# Reading a minibinder interface on a MazG-related protein

The binder covers a mostly helical surface of its target, a MazG-related protein. Nonpolar side chains lie along this surface, with charged residues and loops beside them, and two helices of the 67-residue minibinder rest against it. Every structure and binding outcome here comes from computation, not experiment.

Target sequence: MHHLAVQWIVGLLRDRNIPFLICGGLAAKGYGSERDLNDIDLFVPGECFWSVVEAGQKFVSKAAAHRREEGWDLTYVQFKYEGVKVEVGSSDGPRIFDANRQTWVPLSIDFSRYATVSLLGIELPLMLKEDLVHYKTALSRPVDIEDVCAIRESE

Starting binder: NNNMTKEEKIERMEELLILAKHLGKYIEAYAKQAAETGDPEAIKKLIRYMILAEDYLIRYEELAKQL

This is the structural model for those sequences.
């Protein structure tokens, strides 16, 4: 159940005063995407990343590692809580494959750039809409195209 | 829409073109997969993305009319 997983990770982060930024499909839903939510995706500061891994180690389902997959080049950990995957990325050096330029470009994560939106009964800091749309437009995977379309329709 | 500057409309149209370009590639791939395999999921994705492409064209033309 997505709300339980979000409550869990947000509680873990807020109890430790770790800033975070919701991205991916949950952020897209906050701006009007109607696509079914799959994983919960968020970023934490690179200097906090390993303390988050340690704090959630009971629920790790995919070990923290640097990976290049699905147009992402970043360090992340996957947790599984109440059957829901929660992916926490490090803000230290993430890159995305820009499909239009056909090259890997840095993605800057700015924790001061957010919108507070109530989702699943929780106030969440979402990546600003234009930052979210920007990286999804660069990736241009089918789900990214769907999300941007729905977000723009909801304006 | 009504509050967008001309520059913002042009930027939105460029965004739409980028996304439409990649959507067209996916439509072509699913059409080929559907023709070669008859896979119902490929046909479903093809139809879904063709509907999405129509929405993009409508939005692009609406912005162009406002320039």
């Amino acid at each position: 159940m997505h709300h339980l997983a979000v409550q869990w990770i947000v509680g873990l982060l807020r109890d430790r005063n770790i800033p975070f930024l919701i991205c991916g499909g949950l952020a897209a839903k906050g701006y009007g995407s109607e696509r079914d939510l799959n994983d919960i995706d968020l970023f934490v500061p690179g200097e906090c990343f390993w303390s988050v891994v340690e704090a959630g180690q009971k629920f790790v389902s995919k070990a923290a590692a640097h990976r290049r997959e699905e147009g992402w080049d970043l360090t992340y950990v996957q947790f599984k809580y109440e059957g829901v995957k929660v992916e926490v990325g490090s803000s230290d050096g993430p890159r995305i494959f820009d499909a239009n330029r056909q090259t890997w470009v840095p993605l800057s994560i700015d924790f001061s750039r957010y919108a507070t939106v109530s989702l699943l009964g929780i106030e969440l800091p979402l990546m600003l809409k234009e930052d979210l749309v920007h990286y999804k437009t660069a990736l241009s995977r089918p789900v990214d195209i769907e999300d941007v379309c729905a977000i723009r329709e909801s304006e | 829409n009504n509050n967008m500057t001309k520059e913002e409309k042009i930027e939105r149209m460029e965004e739409l073109l980028i996304l439409a370009k990649h959507l067209g590639k996916y439509i072509e791939a699913y059409a080929k997969q559907a023709a070669e395999t008859g896979d119902p999921e490929a046909i479903k994705k093809l139809i879904r993305y063709m509907i999405l492409a129509e929405d993009y064209l409508i939005r692009y033309e609406e912005l162009a009319k406002q320039l």

Residues numbered 99 and above belong to the target, and all others named here belong to the binder. Each variant is made from, and compared with, the working design, meaning the best design so far.

## The charged edge

R to D at position 12, with D to K at position 55, is predicted to hurt binding badly. On helix 1, R12 lies against target R152 and forms a salt bridge with E155, whereas D12 only grazes R152. On helix 2, K55 replaces a like-charge pairing with a salt bridge to E153, but Y49 loses its hold on E146. An acid near E155 may be part of the cost.

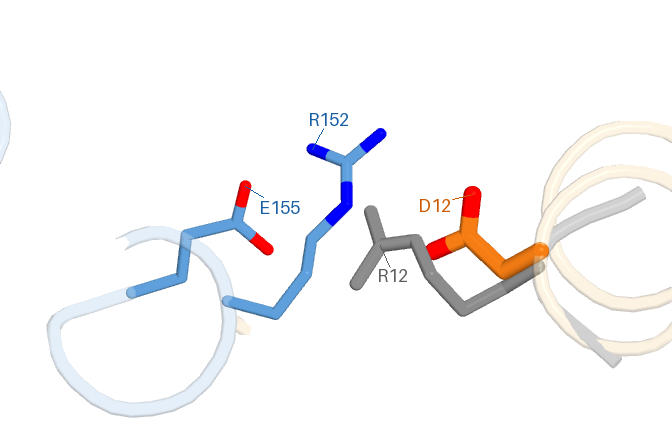
R to D at position 12 beside target R152 and E155, with the old side chain gray, the new one orange and target residues blue. In every panel, a dashed line is a polar contact in that particular model; the description keeps to bonds found in a majority of the models.

For the binder carrying R to Q at position 12 and R to K at position 48, predicted association is favored over the working design. Both positions lose their salt bridges, to E155 and E146 respectively, while H22 gains hydrogen bonds to target N100 and S140. Removing a positive charge beside R152 may help, though neither mutation is isolated. Both are carried forward.

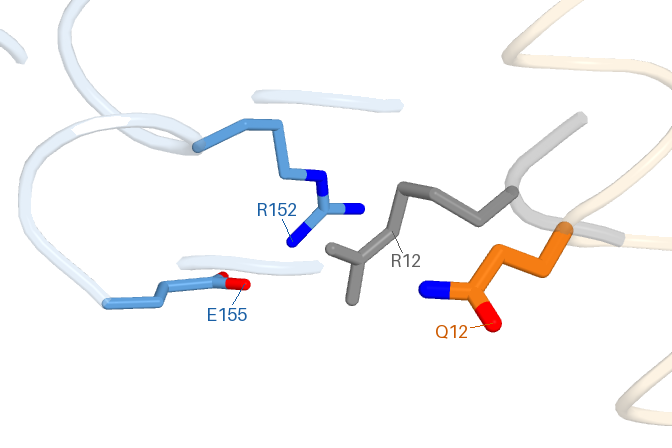
R to Q at position 12, with target R152 and E155.

## The nonpolar center and its borders

L to F at position 19, with R to Q at position 59, probably impairs modelled binding severely. L19 nestles against target I145 and V148, while R59 has no lasting contact. The variant cannot be placed reliably on the target, so crowding by the larger ring is only a guess.

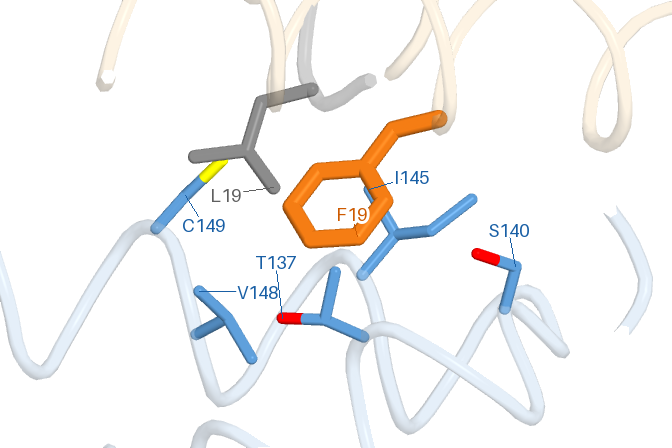
L to F at position 19, with target T137, I145 and V148.

With L to M at position 52 and D to K at position 55, predicted affinity is improved. L52 touches target C149 and E153, whereas the flexible M52 reaches I145, E146 and C149. D55 has no steady partner, but K55 lies along C149 and forms a salt bridge with E153. Closer packing and complementary charge plausibly both contribute, and the pair joins the working design.

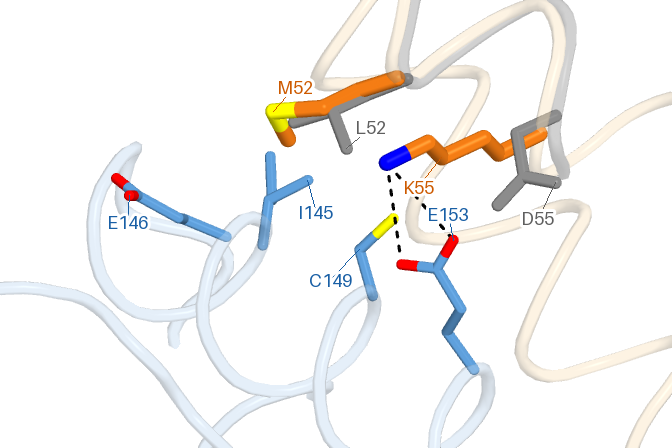
L to M at position 52 and D to K at position 55, with the old binder laid onto the new pose beside target I145, E146, C149 and E153.

Introduce E to T at position 15 and K to N at position 48, and what you get is a steep decline in predicted binding. In the working design, E15 rests on target V133 and T137 and pairs with R152, and K48 now pairs with E146. Short, neutral replacements cannot form these salt bridges, a possible explanation, although the variant has no trustworthy pose.

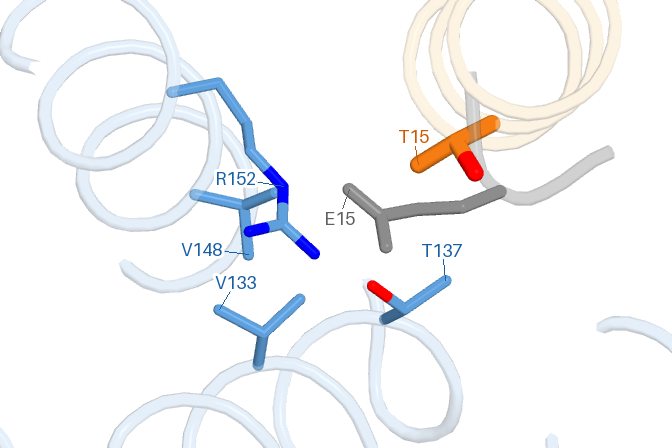
E to T at position 15, with target V133, T137, V148 and R152.

It seems that I to N at position 18, with K to V at position 55, is highly unfavorable to modelled binding. I18 touches target N100 and T137, while N18 keeps only N100. V55 still meets C149 and E153 but has no charge for the salt bridge. Either loss could matter.

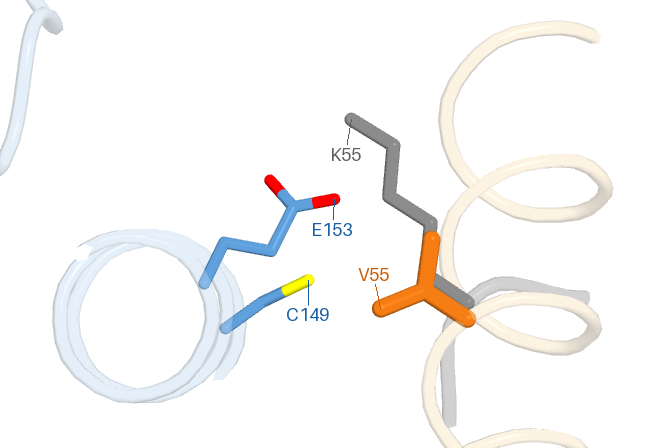
K to V at position 55, with target C149 and E153.

## The loops beside helix 1

H to Q at position 22, with I to T at position 58, is predicted to be neutral for binding. Q22 sits against target A99 and S140 as histidine does, and position 58 has no steady contact in either form. A hydrogen bond from K21 to N100 disappears at no apparent cost. The working design stays unchanged.

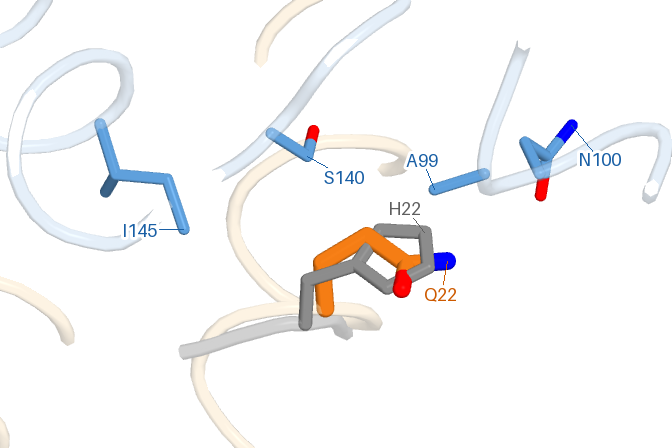
H to Q at position 22, with target A99, N100, S140 and I145.

For the binder carrying Q to R at position 12 and H to N at position 22, computed association is on par with the working design. R12 regains the E155 salt bridge but brings like charge back beside R152, and these effects may cancel. N22 gives up A99 and gains a hydrogen bond to S140. Neither mutation is kept.

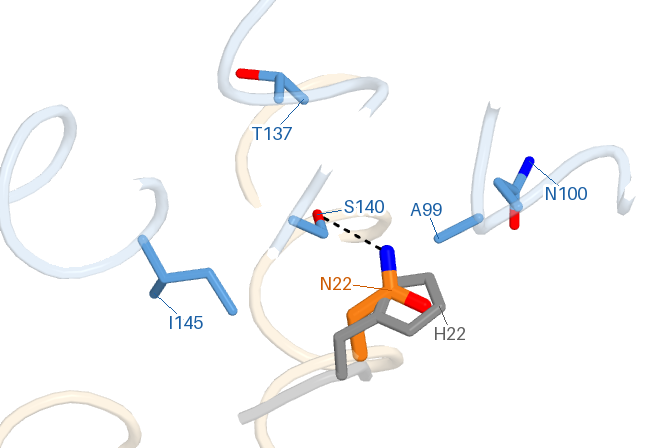
H to N at position 22, with target A99, N100 and S140.

## The helical face around I145 and C149

L to S at position 19, with Y to M at position 49, probably impairs predicted binding greatly. L19 spans target T137, I145 and V148, but the small, polar serine scarcely reaches I145. M49 meets P142 more fully than tyrosine does, yet M52 also loses I145. Thinner nonpolar packing is the likely cause.

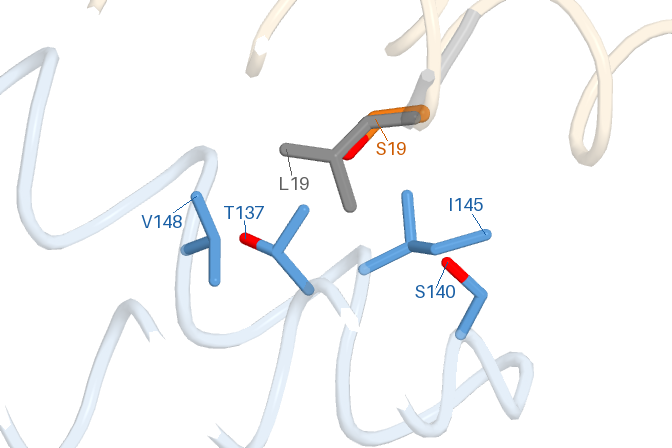
L to S at position 19, with target T137, S140, I145 and V148.

With M to Q at position 52 and K to V at position 55, expected affinity is severely compromised. The polar Q52 keeps target E146 and C149 but loses I145, and V55 again lacks the E153 salt bridge. The two effects cannot be separated.

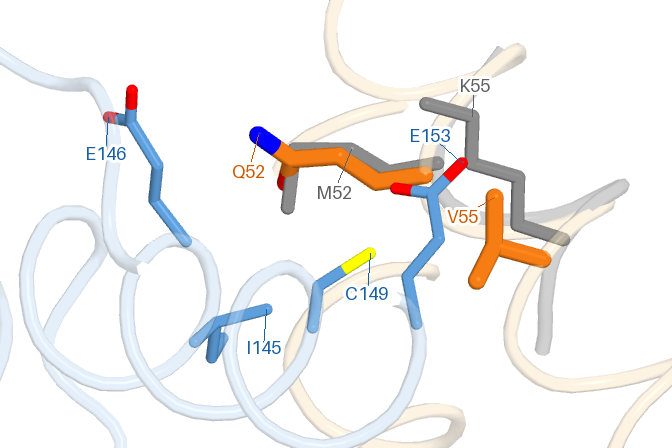
M to Q at position 52 and K to V at position 55, with target I145, E146, C149 and E153.

Introduce M to L at position 4 and Y to F at position 56, and what you get is an improvement in predicted binding. Position 4 lies in a loop with no steady target contact. F56 keeps a ring against I145 and C149 while giving up tyrosine's hydrogen bonds to their backbone. Burying a hydroxyl costs it contact with water, which those bonds may not repay. Both mutations are carried forward.

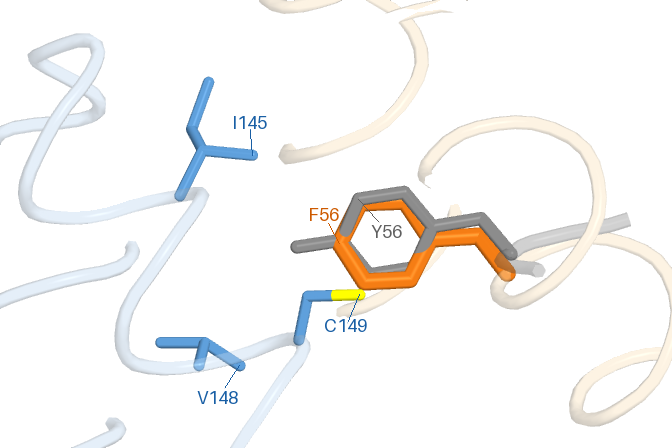
Y to F at position 56, with target I145, V148 and C149.

## Across both binder helices

It seems that N to S at position 2, with H to Q at position 22, is inconsequential for modelled binding. Neither residue at loop position 2 engages the target. Q22 retains A99 and S140 but not N100, again suggesting a tolerant site. The working design stands.

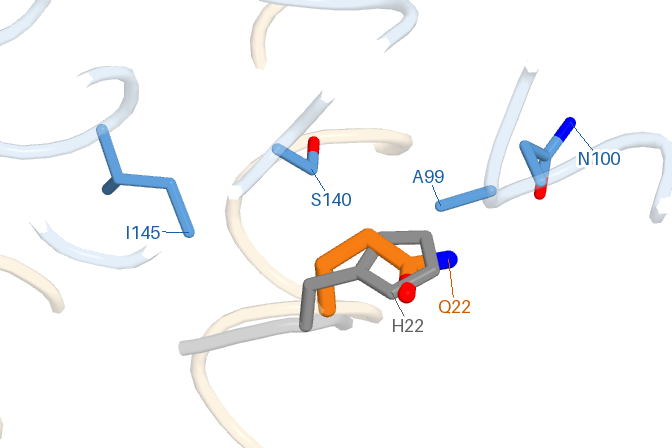
H to Q at position 22, with target A99, N100, S140 and I145.

K to V at position 55, with F to Y at position 56, is predicted to hurt binding badly. Both positions keep their packing partners, but the E153 salt bridge goes, and the restored hydroxyl bonds to the backbone of I145. That bond apparently fails to compensate.

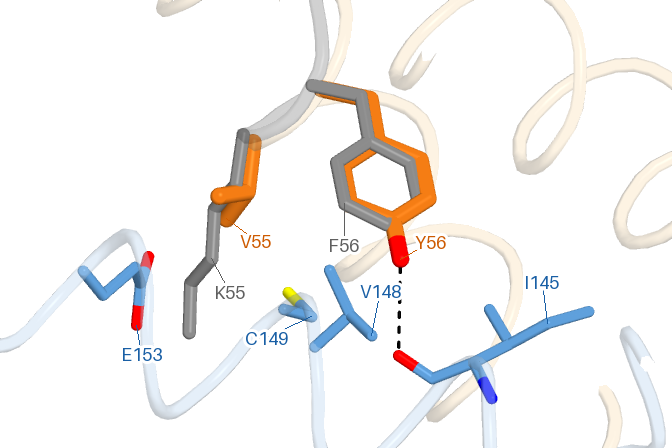
K to V at position 55 and F to Y at position 56, with target I145, V148, C149 and E153.

For the binder carrying E to Y at position 15 and I to H at position 18, predicted association is strongly disfavored relative to the working design. E15 and I18 both lie against target T137, and E15 pairs with R152. Two rings may fit poorly here and the negative charge is gone, but no dependable pose is available to check either explanation.

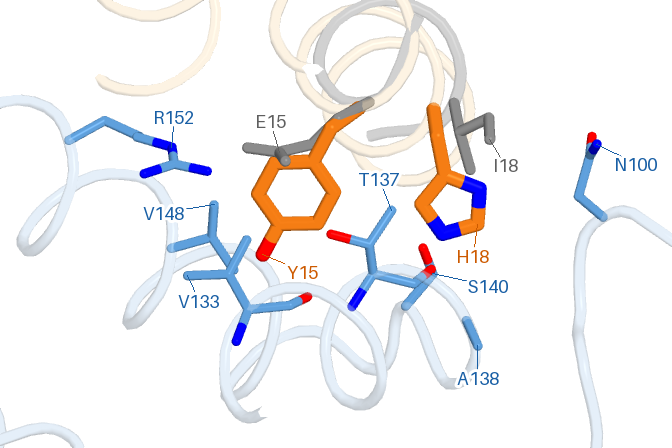
E to Y at position 15 and I to H at position 18, with the variant laid onto the earlier design's pose beside target N100, V133, T137 and R152.

L to A at position 46, with F to Y at position 56, probably impairs computed binding sharply. Position 46 has no steady target contact either way. Y56 adds hydrogen bonds to the backbone of I145 and C149, while E15 loses V133. The hydroxyl is again suspect, though alanine could also weaken the binder's own packing.

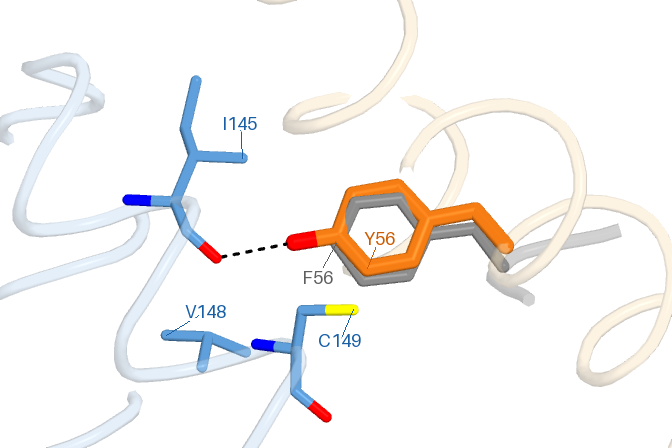
F to Y at position 56, with target I145, V148 and C149.

With L to M at position 19 and F to W at position 56, predicted affinity is heavily compromised. Both keep the same target partners, so their own contacts do not explain the result. Elsewhere, E15 loses V133, K55 loses C149, and R59 loses a hydrogen bond to the backbone of R152, hinting that the new shapes shift the fit.

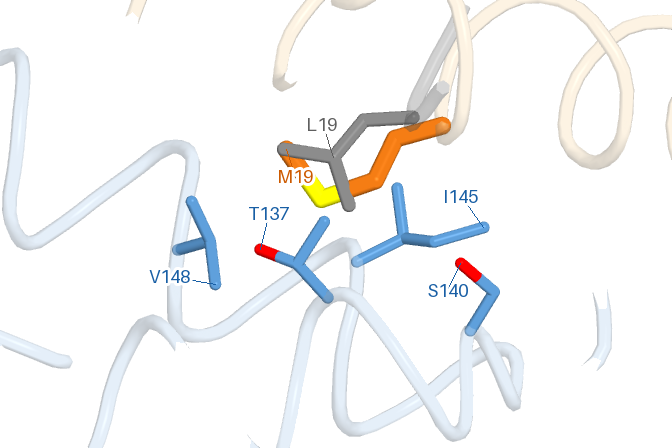
L to M at position 19, with target T137, S140, I145 and V148.

## The whole interface

The best design carries M to L at position 4, R to Q at position 12, R to K at position 48, L to M at position 52, D to K at position 55 and Y to F at position 56. It is predicted to bind far better than the start, with a confidently modelled interface.

Final binder: NNNLTKEEKIEQMEELLILAKHLGKYIEAYAKQAAETGDPEAIKKLIKYMIMAEKFLIRYEELAKQL

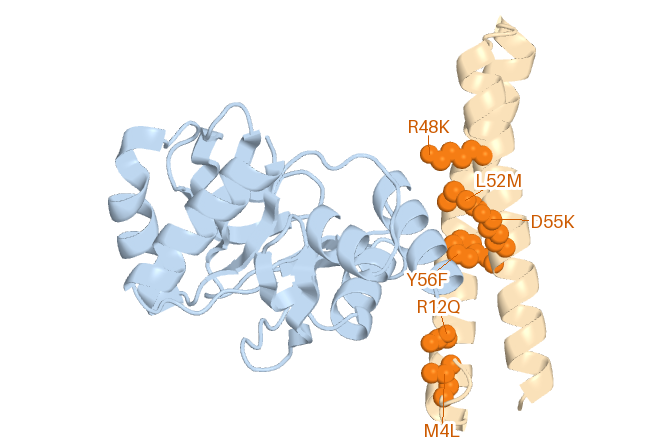
The final complex, with the target pale blue, the binder pale orange and side chains that differ from the start as orange spheres.

The predictions favor a closely fitted nonpolar center: leucine at position 19 against target T137, I145 and V148, and methionine at 52 and phenylalanine at 56 against I145 and C149. I18, L23 and Y26 extend the contact, although the last two are never varied. Around this center they favor complementary charges, with E15 facing R152, K48 facing E146 and K55 facing E153, while R59 also pairs with E155. Position 22 appears to accept histidine, glutamine or asparagine, and position 12 glutamine or arginine.

Because the mutations come in pairs, advice on single positions is an inference. With that caution, the predictions argue against an acid at 12, a smaller or differently shaped residue at 19, polar replacements at 18 or 52, loss of charge at 15 or 55, and a hydroxyl or larger ring at 56.